# Nanobody design against a Knr4/Smi1-like protein

This site asks a binder to cover exposed hydrophobic side chains while satisfying the charges and backbone groups scattered among them. The target is a Knr4/Smi1-like domain-containing protein from the Rhizobium/Agrobacterium group, and the binder is a nanobody. All structures and binding effects described here are computed, not measured.

Target sequence: MLGRLRHGYQLPGASLSEIEACEASISIILPEDYKAFLRISNGFNDEVGQGYLVLWSVAELAKADGYELFEFQVDRFLIGSNGGPTAYGIIGGSYISIPFVFAGAWSDEVRVLGRTFDEFTRAVEAGEGS

Starting nanobody: QVQLQESGGGLVQPGGSLRLSCIASGRTSSLVAVGWFRQVPGKERTFVSGIVLIDGITYYVNSVKGRFTISRDRAKNTVYLQMNSLKPEDTAVYYCAATVWRNLDSYWGQGTQVTVSS

Modelled complex:
Amino acid sequence: MLGRLRHGYQLPGASLSEIEACEASISIILPEDYKAFLRISNGFNDEVGQGYLVLWSVAELAKADGYELFEFQVDRFLIGSNGGPTAYGIIGGSYISIPFVFAGAWSDEVRVLGRTFDEFTRAVEAGEGS
Amino acid sequence: QVQLQESGGGLVQPGGSLRLSCIASGRTSSLVAVGWFRQVPGKERTFVSGIVLIDGITYYVNSVKGRFTISRDRAKNTVYLQMNSLKPEDTAVYYCAATVWRNLDSYWGQGTQVTVSS
């Protein structure tokens, strides 16, 4: 259990079958460490140190795509927010932040926060990507 | 695959109010966030306000907090910007922008002029 996340947990966690159904619905294989967290907590919403972390539930993720299966370049998508203007997401297996709305290309706005869920949540705790 | 259309701009005196609308059409269920930007000629577009559609969280640039309110009507696929206590410095073309959850694509409307002057 990640101590920095304990107060924002959304219990019960998602079942393996719910996670697999979500992955099938959006045609994306989620990172294993993120899925391990979802088994404990189906989403998240609380302050984390100097930052704020919202992670959407598997049901929210499944609805976010609007059933746009079969698109190329499905390696970038959002998983939550800082409770404000900053989105958190995954690009190529890395955890990132980006403004929810932006004027330029997404590649100019992205900040990499970590390669693992633990690195990502530590970055949020430190106030990075806010 | 998403089209945005703004409306509601116009000429208003200082202290007045306007409500902008952003109507979304197409594959709107894929949208994760909608925001308003504004642009003065010769300058870059700047952020005004945004709403995260999944959880309803709203946010504003400091200069409009307390005067502007962003909201949405899910049934009409419309996002509103209520602008109260308007000042001459709010004069700009206002653009609606939206972000798609997958691939982080963004879409823009054509803009609506807001002019605040006596």

Numbering is sequential along each chain. Each mutant of the nanobody is compared with the baseline, the best design so far.

## 1. Positions 55 and 57

Changing aspartate 55 to leucine and isoleucine 57 to glutamine, both in CDR2, is predicted to impair binding. Leu55 packs against target Trp56, which the aspartate only grazed, but Gln57 gives up the isoleucine's contact with target Gly83. The starting design remains the baseline.

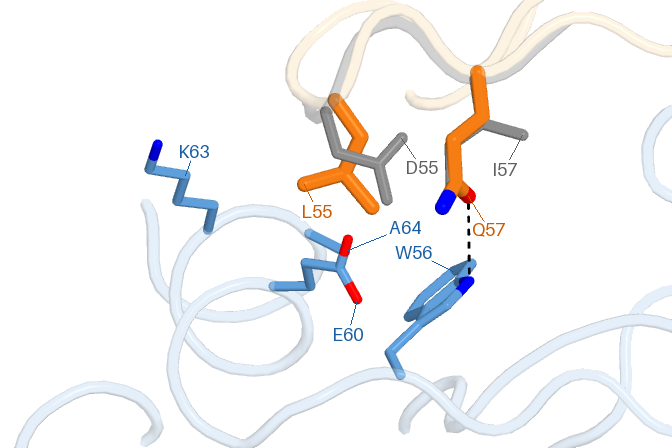
Leu55 and Gln57 near target Trp56, Glu60, Lys63 and Ala64, with the old binder overlaid on the new pose (old side chains gray, new orange, target blue). The close-ups each come from a single predicted structure, whose polar contacts are dashed; only those that persist from model to model count as bonds in the text.

## 2. Positions 59 and 104

Tyrosine 59 to phenylalanine in CDR2, with leucine 104 to tryptophan in CDR3, is predicted to be beneficial. Phe59 keeps target Gly84 and Pro85 and adds Phe100. Trp104 extends beyond the leucine's partners, target Leu78 and Trp106, to Arg76, Phe77, Ile96, Ile98 and Val110. The larger ring plausibly buries more hydrophobic surface, although either mutation may contribute. Both enter the baseline.

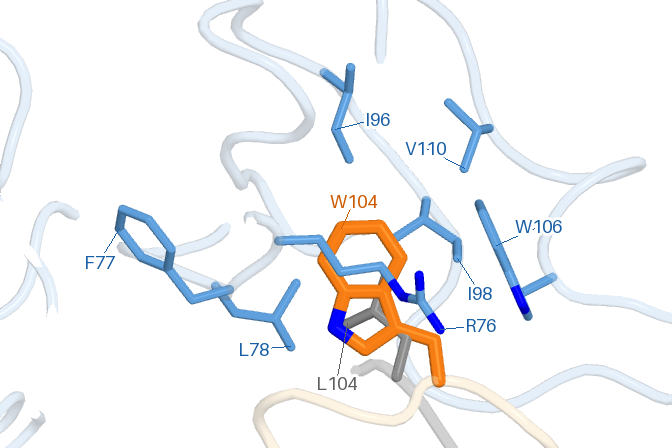
Leucine 104 to tryptophan among target Phe77, Leu78, Ile98 and Trp106.

## 3. Positions 35 and 59

With glycine 35 to proline in CDR1 and phenylalanine 59 to methionine, predicted affinity is much lower. Pro35 gains packing on target Val101, but Met59 loses target Phe100. Framework residues Phe37, Phe47 and Trp108 also lose contacts along target Val101 to Ala103, perhaps because proline distorts the nearby backbone.

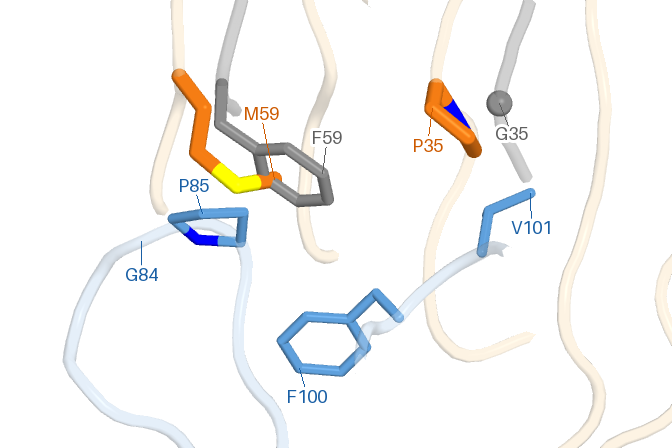
Pro35 and Met59 with target Gly84, Pro85, Phe100 and Val101.

## 4. Position 103

Asparagine 103 to threonine in CDR3 is predicted to improve binding. The baseline asparagine only brushes target Arg76, whereas Thr103 makes a backbone hydrogen bond with it. The binder's Arg102 also gains hydrogen bonds to the backbone of target Val74 and Arg76. Branched threonine may help seat the loop against this strand, and it is carried forward.

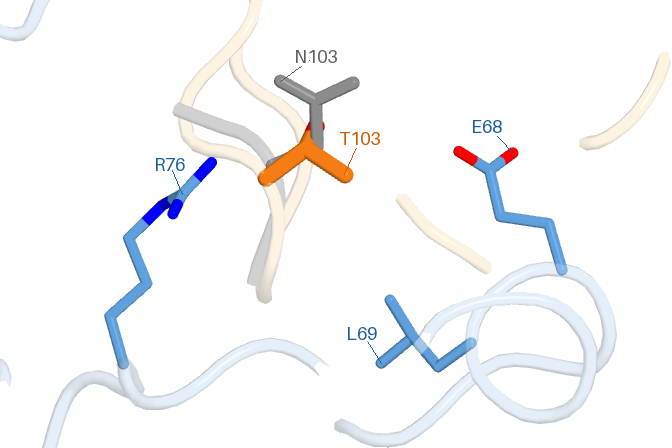
Asparagine 103 to threonine beside target Glu68, Leu69 and Arg76.

## 5. Position 27

Arginine 27 to glutamine in CDR1 is predicted to be neutral. The arginine hardly reaches target Glu71 and the glutamine has no lasting contact, so little seems to be at stake. The baseline keeps arginine.

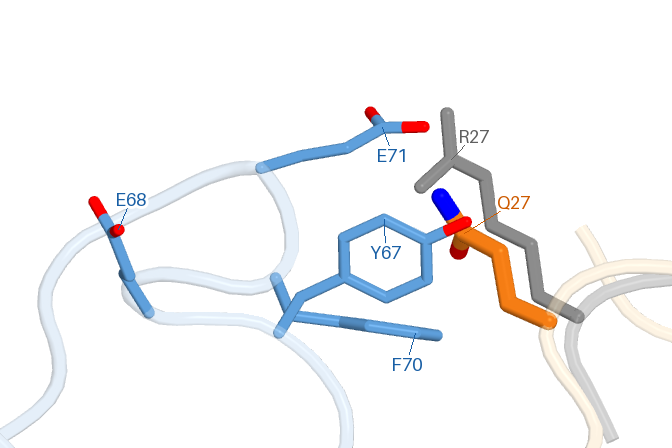
Arginine 27 to glutamine near target Glu68 and Glu71.

## 6. Positions 57 and 106

Combining isoleucine 57 to methionine with serine 106 to phenylalanine in CDR3 is predicted to be very damaging. Met57 retains target Gly83, and Phe106 packs on target Val101 and Phe102, where serine made little contact. However, the pose shifts and the binder's Trp108 leaves target Ala103, suggesting that the added bulk may not fit.

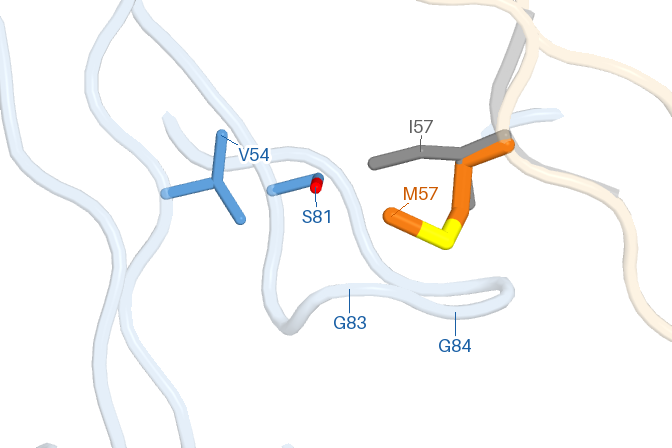
Isoleucine 57 to methionine beside target Ser81, Gly83 and Gly84.

## 7. Position 59

Phenylalanine 59 to tryptophan is predicted to be deleterious. Both rings pack on target Gly84, Pro85 and Phe100, so the contacts do not explain the difference. Tryptophan may simply fit less comfortably.

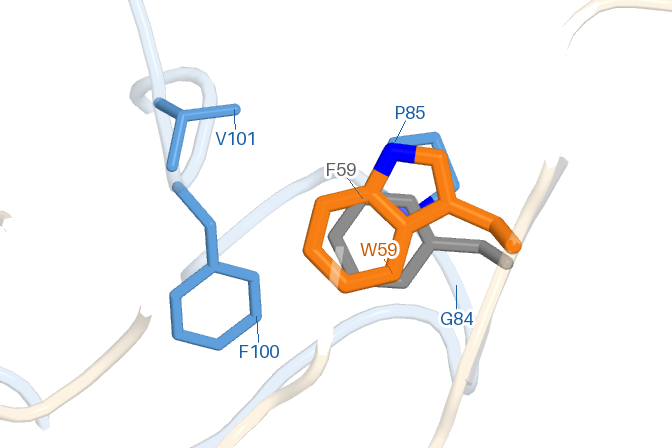
Phenylalanine 59 to tryptophan with target Gly84, Pro85 and Phe100.

## 8. Positions 35 and 97

Glycine 35 to aspartate, together with alanine 97 to tyrosine in CDR3, is predicted to impair binding severely. Both original residues are small and lie just within reach of target Val101. The mutant yields no reliable pose, so crowding or a buried charge is only a possible cause.

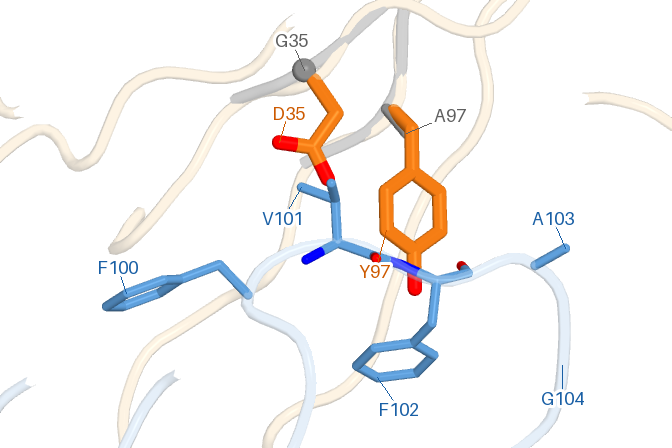
Asp35 and Tyr97, overlaid on the earlier pose, near target Phe100 to Gly104.

## 9. Position 106

Serine 106 to threonine is predicted to be tolerated, with essentially no change. Like serine, threonine only skims target Phe102, so its extra methyl group appears to add little. Serine stays.

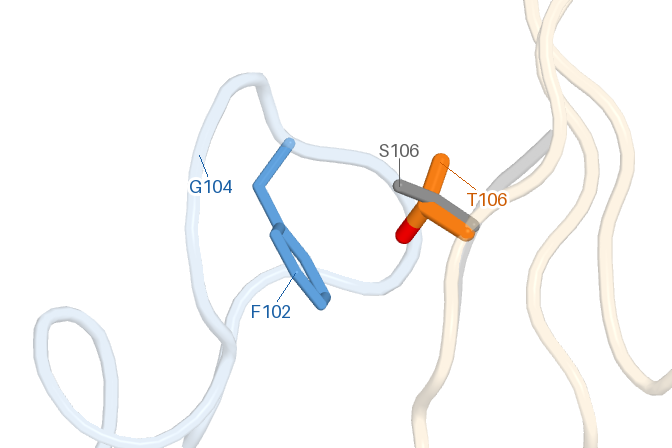
Serine 106 to threonine near target Phe102 and Gly104.

## 10. Positions 59 and 103

Predicted affinity is far lower for phenylalanine 59 to leucine with threonine 103 to phenylalanine. Leu59 holds target Gly84 and Pro85 but misses Phe100. Phe103 lacks the backbone hydrogen bond to target Arg76, and the binder's Arg102 loses its own bond to that residue. New hydrogen bonds from binder Asp105 and Ser106 apparently cannot compensate.

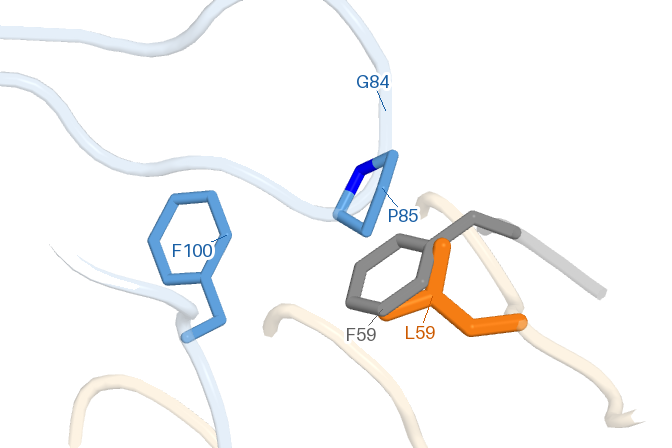
Phenylalanine 59 to leucine with target Gly84, Pro85 and Phe100.

## 11. Positions 99 and 102

In CDR3, threonine 99 to isoleucine with arginine 102 to aspartate is predicted to be harmful. Ile99 packs on target Phe100 and Phe102 but has no hydroxyl to bond with the Phe100 backbone. Asp102 forfeits the arginine's salt bridge with target Asp65 and its hydrogen bonds to the backbone of Ile26, Val74 and Arg76. It also puts a negative charge near target Glu68, which is probably unfavorable.

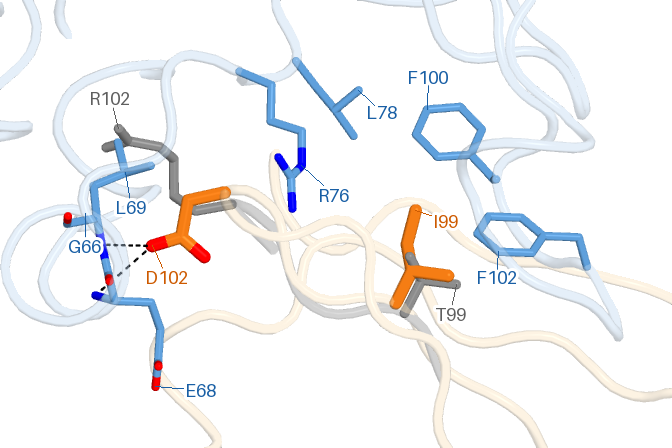
Ile99 and Asp102 with target Glu68, Arg76, Phe100 and Phe102.

## 12. Position 54

Isoleucine 54 to valine in CDR2 is predicted to be harmless, though no gain. The shorter side chain still packs on target Trp56 and on Glu60 and Ala64 of the adjoining helix. The baseline retains isoleucine.

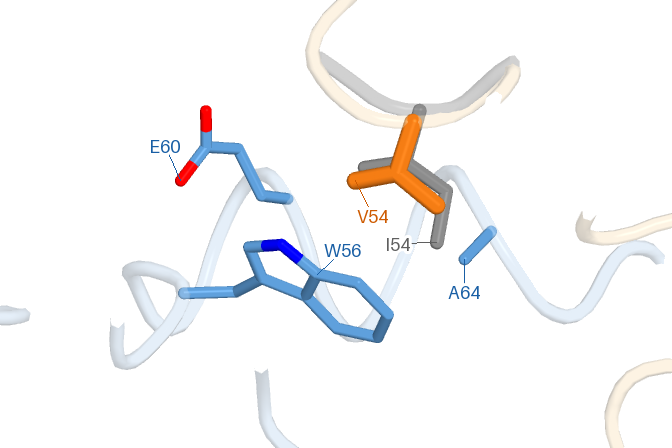
Isoleucine 54 to valine against target Trp56, Glu60 and Ala64.

## 13. Position 55

Predicted affinity is lower for aspartate 55 to threonine. In the current baseline, the aspartate hydrogen bonds to target Trp56, which threonine scarcely contacts. The binder's Phe59 also slips off target Phe100. These losses seem to outweigh a new salt bridge between binder Arg27 and target Glu68.

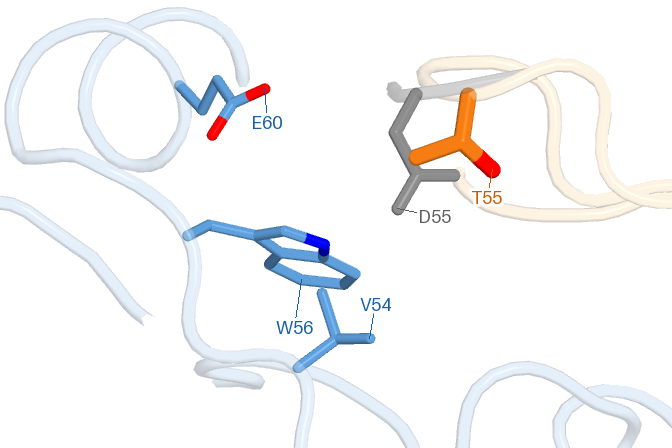
Aspartate 55 to threonine near target Val54, Trp56 and Glu60.

## 14. Position 29

Serine 29 to arginine in CDR1 is predicted to be neutral. Serine sits loosely by target Ala64 and Gly66, and arginine approaches Asp65 without forming a salt bridge. Binder Arg27 pairs with target Glu68, to no evident benefit, and the baseline stands.

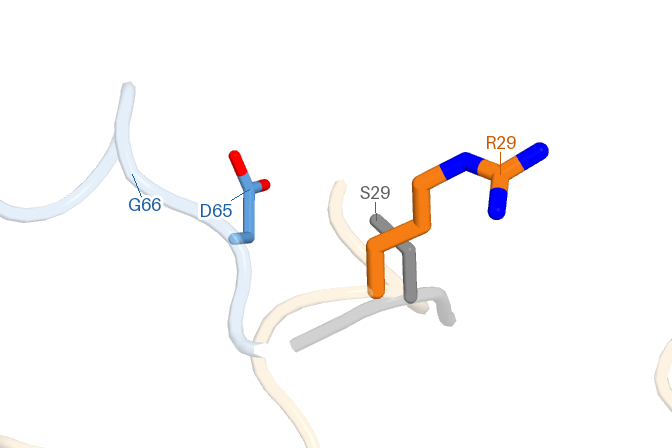
Serine 29 to arginine near target Asp65 and Gly66.

## 15. Positions 57 and 103

Isoleucine 57 to asparagine plus threonine 103 to aspartate is predicted to be deleterious. Asn57 trades packing on target Gly83 for a hydrogen bond to its backbone. Asp103 disengages from target Arg76 despite their opposite charges, and binder Arg102 loses its bonds to the backbone of target Val74 and Arg76. A looser CDR3 is a plausible cause.

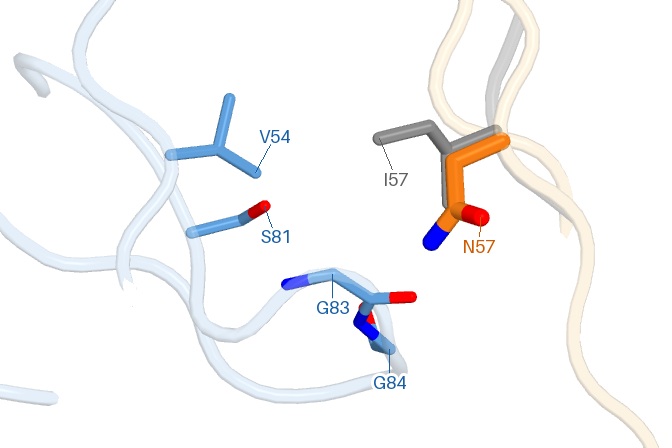
Isoleucine 57 to asparagine beside target Ser81, Gly83 and Gly84.

## 16. Positions 100 and 101

Valine 100 to glycine with tryptophan 101 to tyrosine, both in CDR3, is predicted to be advantageous. Val100 only grazed target Glu68, and glycine makes no lasting contact. Tyr101 keeps target Ala64 and Leu78 and recovers contacts that tryptophan had in the starting design: packing on Asp65 and Phe77, and a hydrogen bond to the Leu78 backbone. The smaller ring, a more flexible loop or both may be responsible. This mutant becomes the baseline.

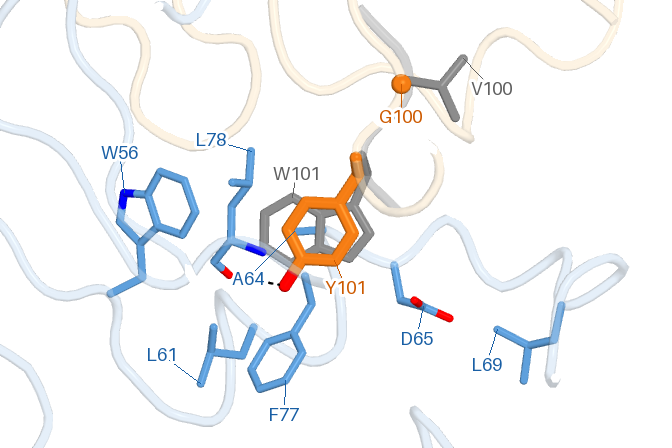
Gly100 and Tyr101 with target Ala64, Asp65, Phe77 and Leu78.

## 17. Positions 59 and 104

Reverting phenylalanine 59 to tyrosine and tryptophan 104 to leucine is predicted to impair binding. Tyr59 loses target Phe100. Leu104 keeps target Arg76, Leu78 and Trp106 but no longer reaches Phe77, Ile91, Ile96, Ile98 or Val110. This supports the value of the pair without separating their contributions.

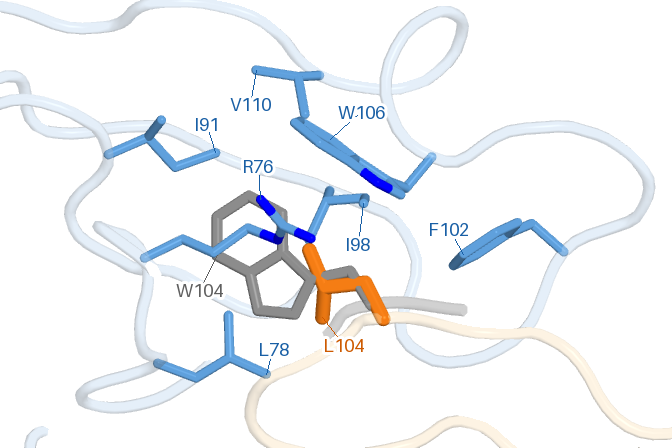
Tryptophan 104 to leucine among target Leu78, Ile91, Ile98 and Trp106.

## What the predictions favor

The best design is mutant 16, which carries Phe59, Gly100, Tyr101, Thr103 and Trp104. Its modelled interface is confident, and its predicted affinity is much higher than that of the starting nanobody.

Final nanobody: QVQLQESGGGLVQPGGSLRLSCIASGRTSSLVAVGWFRQVPGKERTFVSGIVLIDGITFYVNSVKGRFTISRDRAKNTVYLQMNSLKPEDTAVYYCAATGYRTWDSYWGQGTQVTVSS

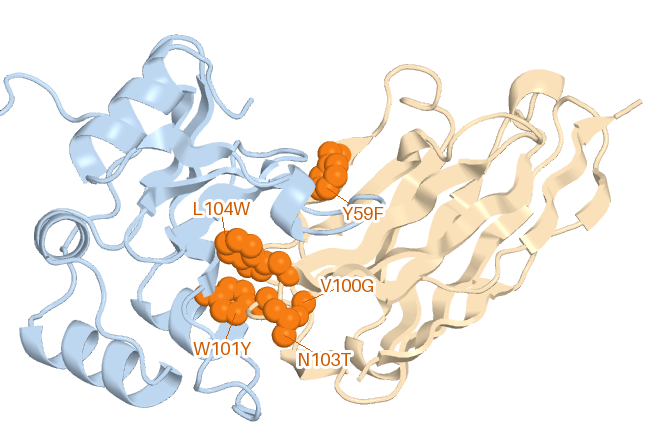
The final complex, with the target pale blue, the binder pale orange and side chains that differ from the start as orange spheres.

CDR3 carries much of the interface. The predictions favor a large aromatic at 104 for the hydrophobic patch around target Leu78, Ile98 and Trp106, and tyrosine at 101, alongside Gly100, between target Ala64 and Leu78. They also favor the polar network in which Arg102 pairs with target Asp65, while Thr99, Arg102 and Thr103 form hydrogen bonds involving the backbone.

In CDR2, the preferred residues are isoleucine or valine at 54, aspartate at 55 for target Trp56, isoleucine at 57 against Gly83, and phenylalanine at 59 reaching Phe100. Binder Val32, Ala33 and Val52 also pack on target Phe100, and framework Phe37, Phe47 and Trp108 cover target Val101 to Ala103.

The predictions argue against tryptophan at 59 and threonine at 55. They also disfavor larger residues at 35 and 97, a ring at 103 or 106, and aspartate at 102 or 103, although each of these appears only in a double mutant. The charge changes at peripheral positions 27 and 29 bring no predicted gain.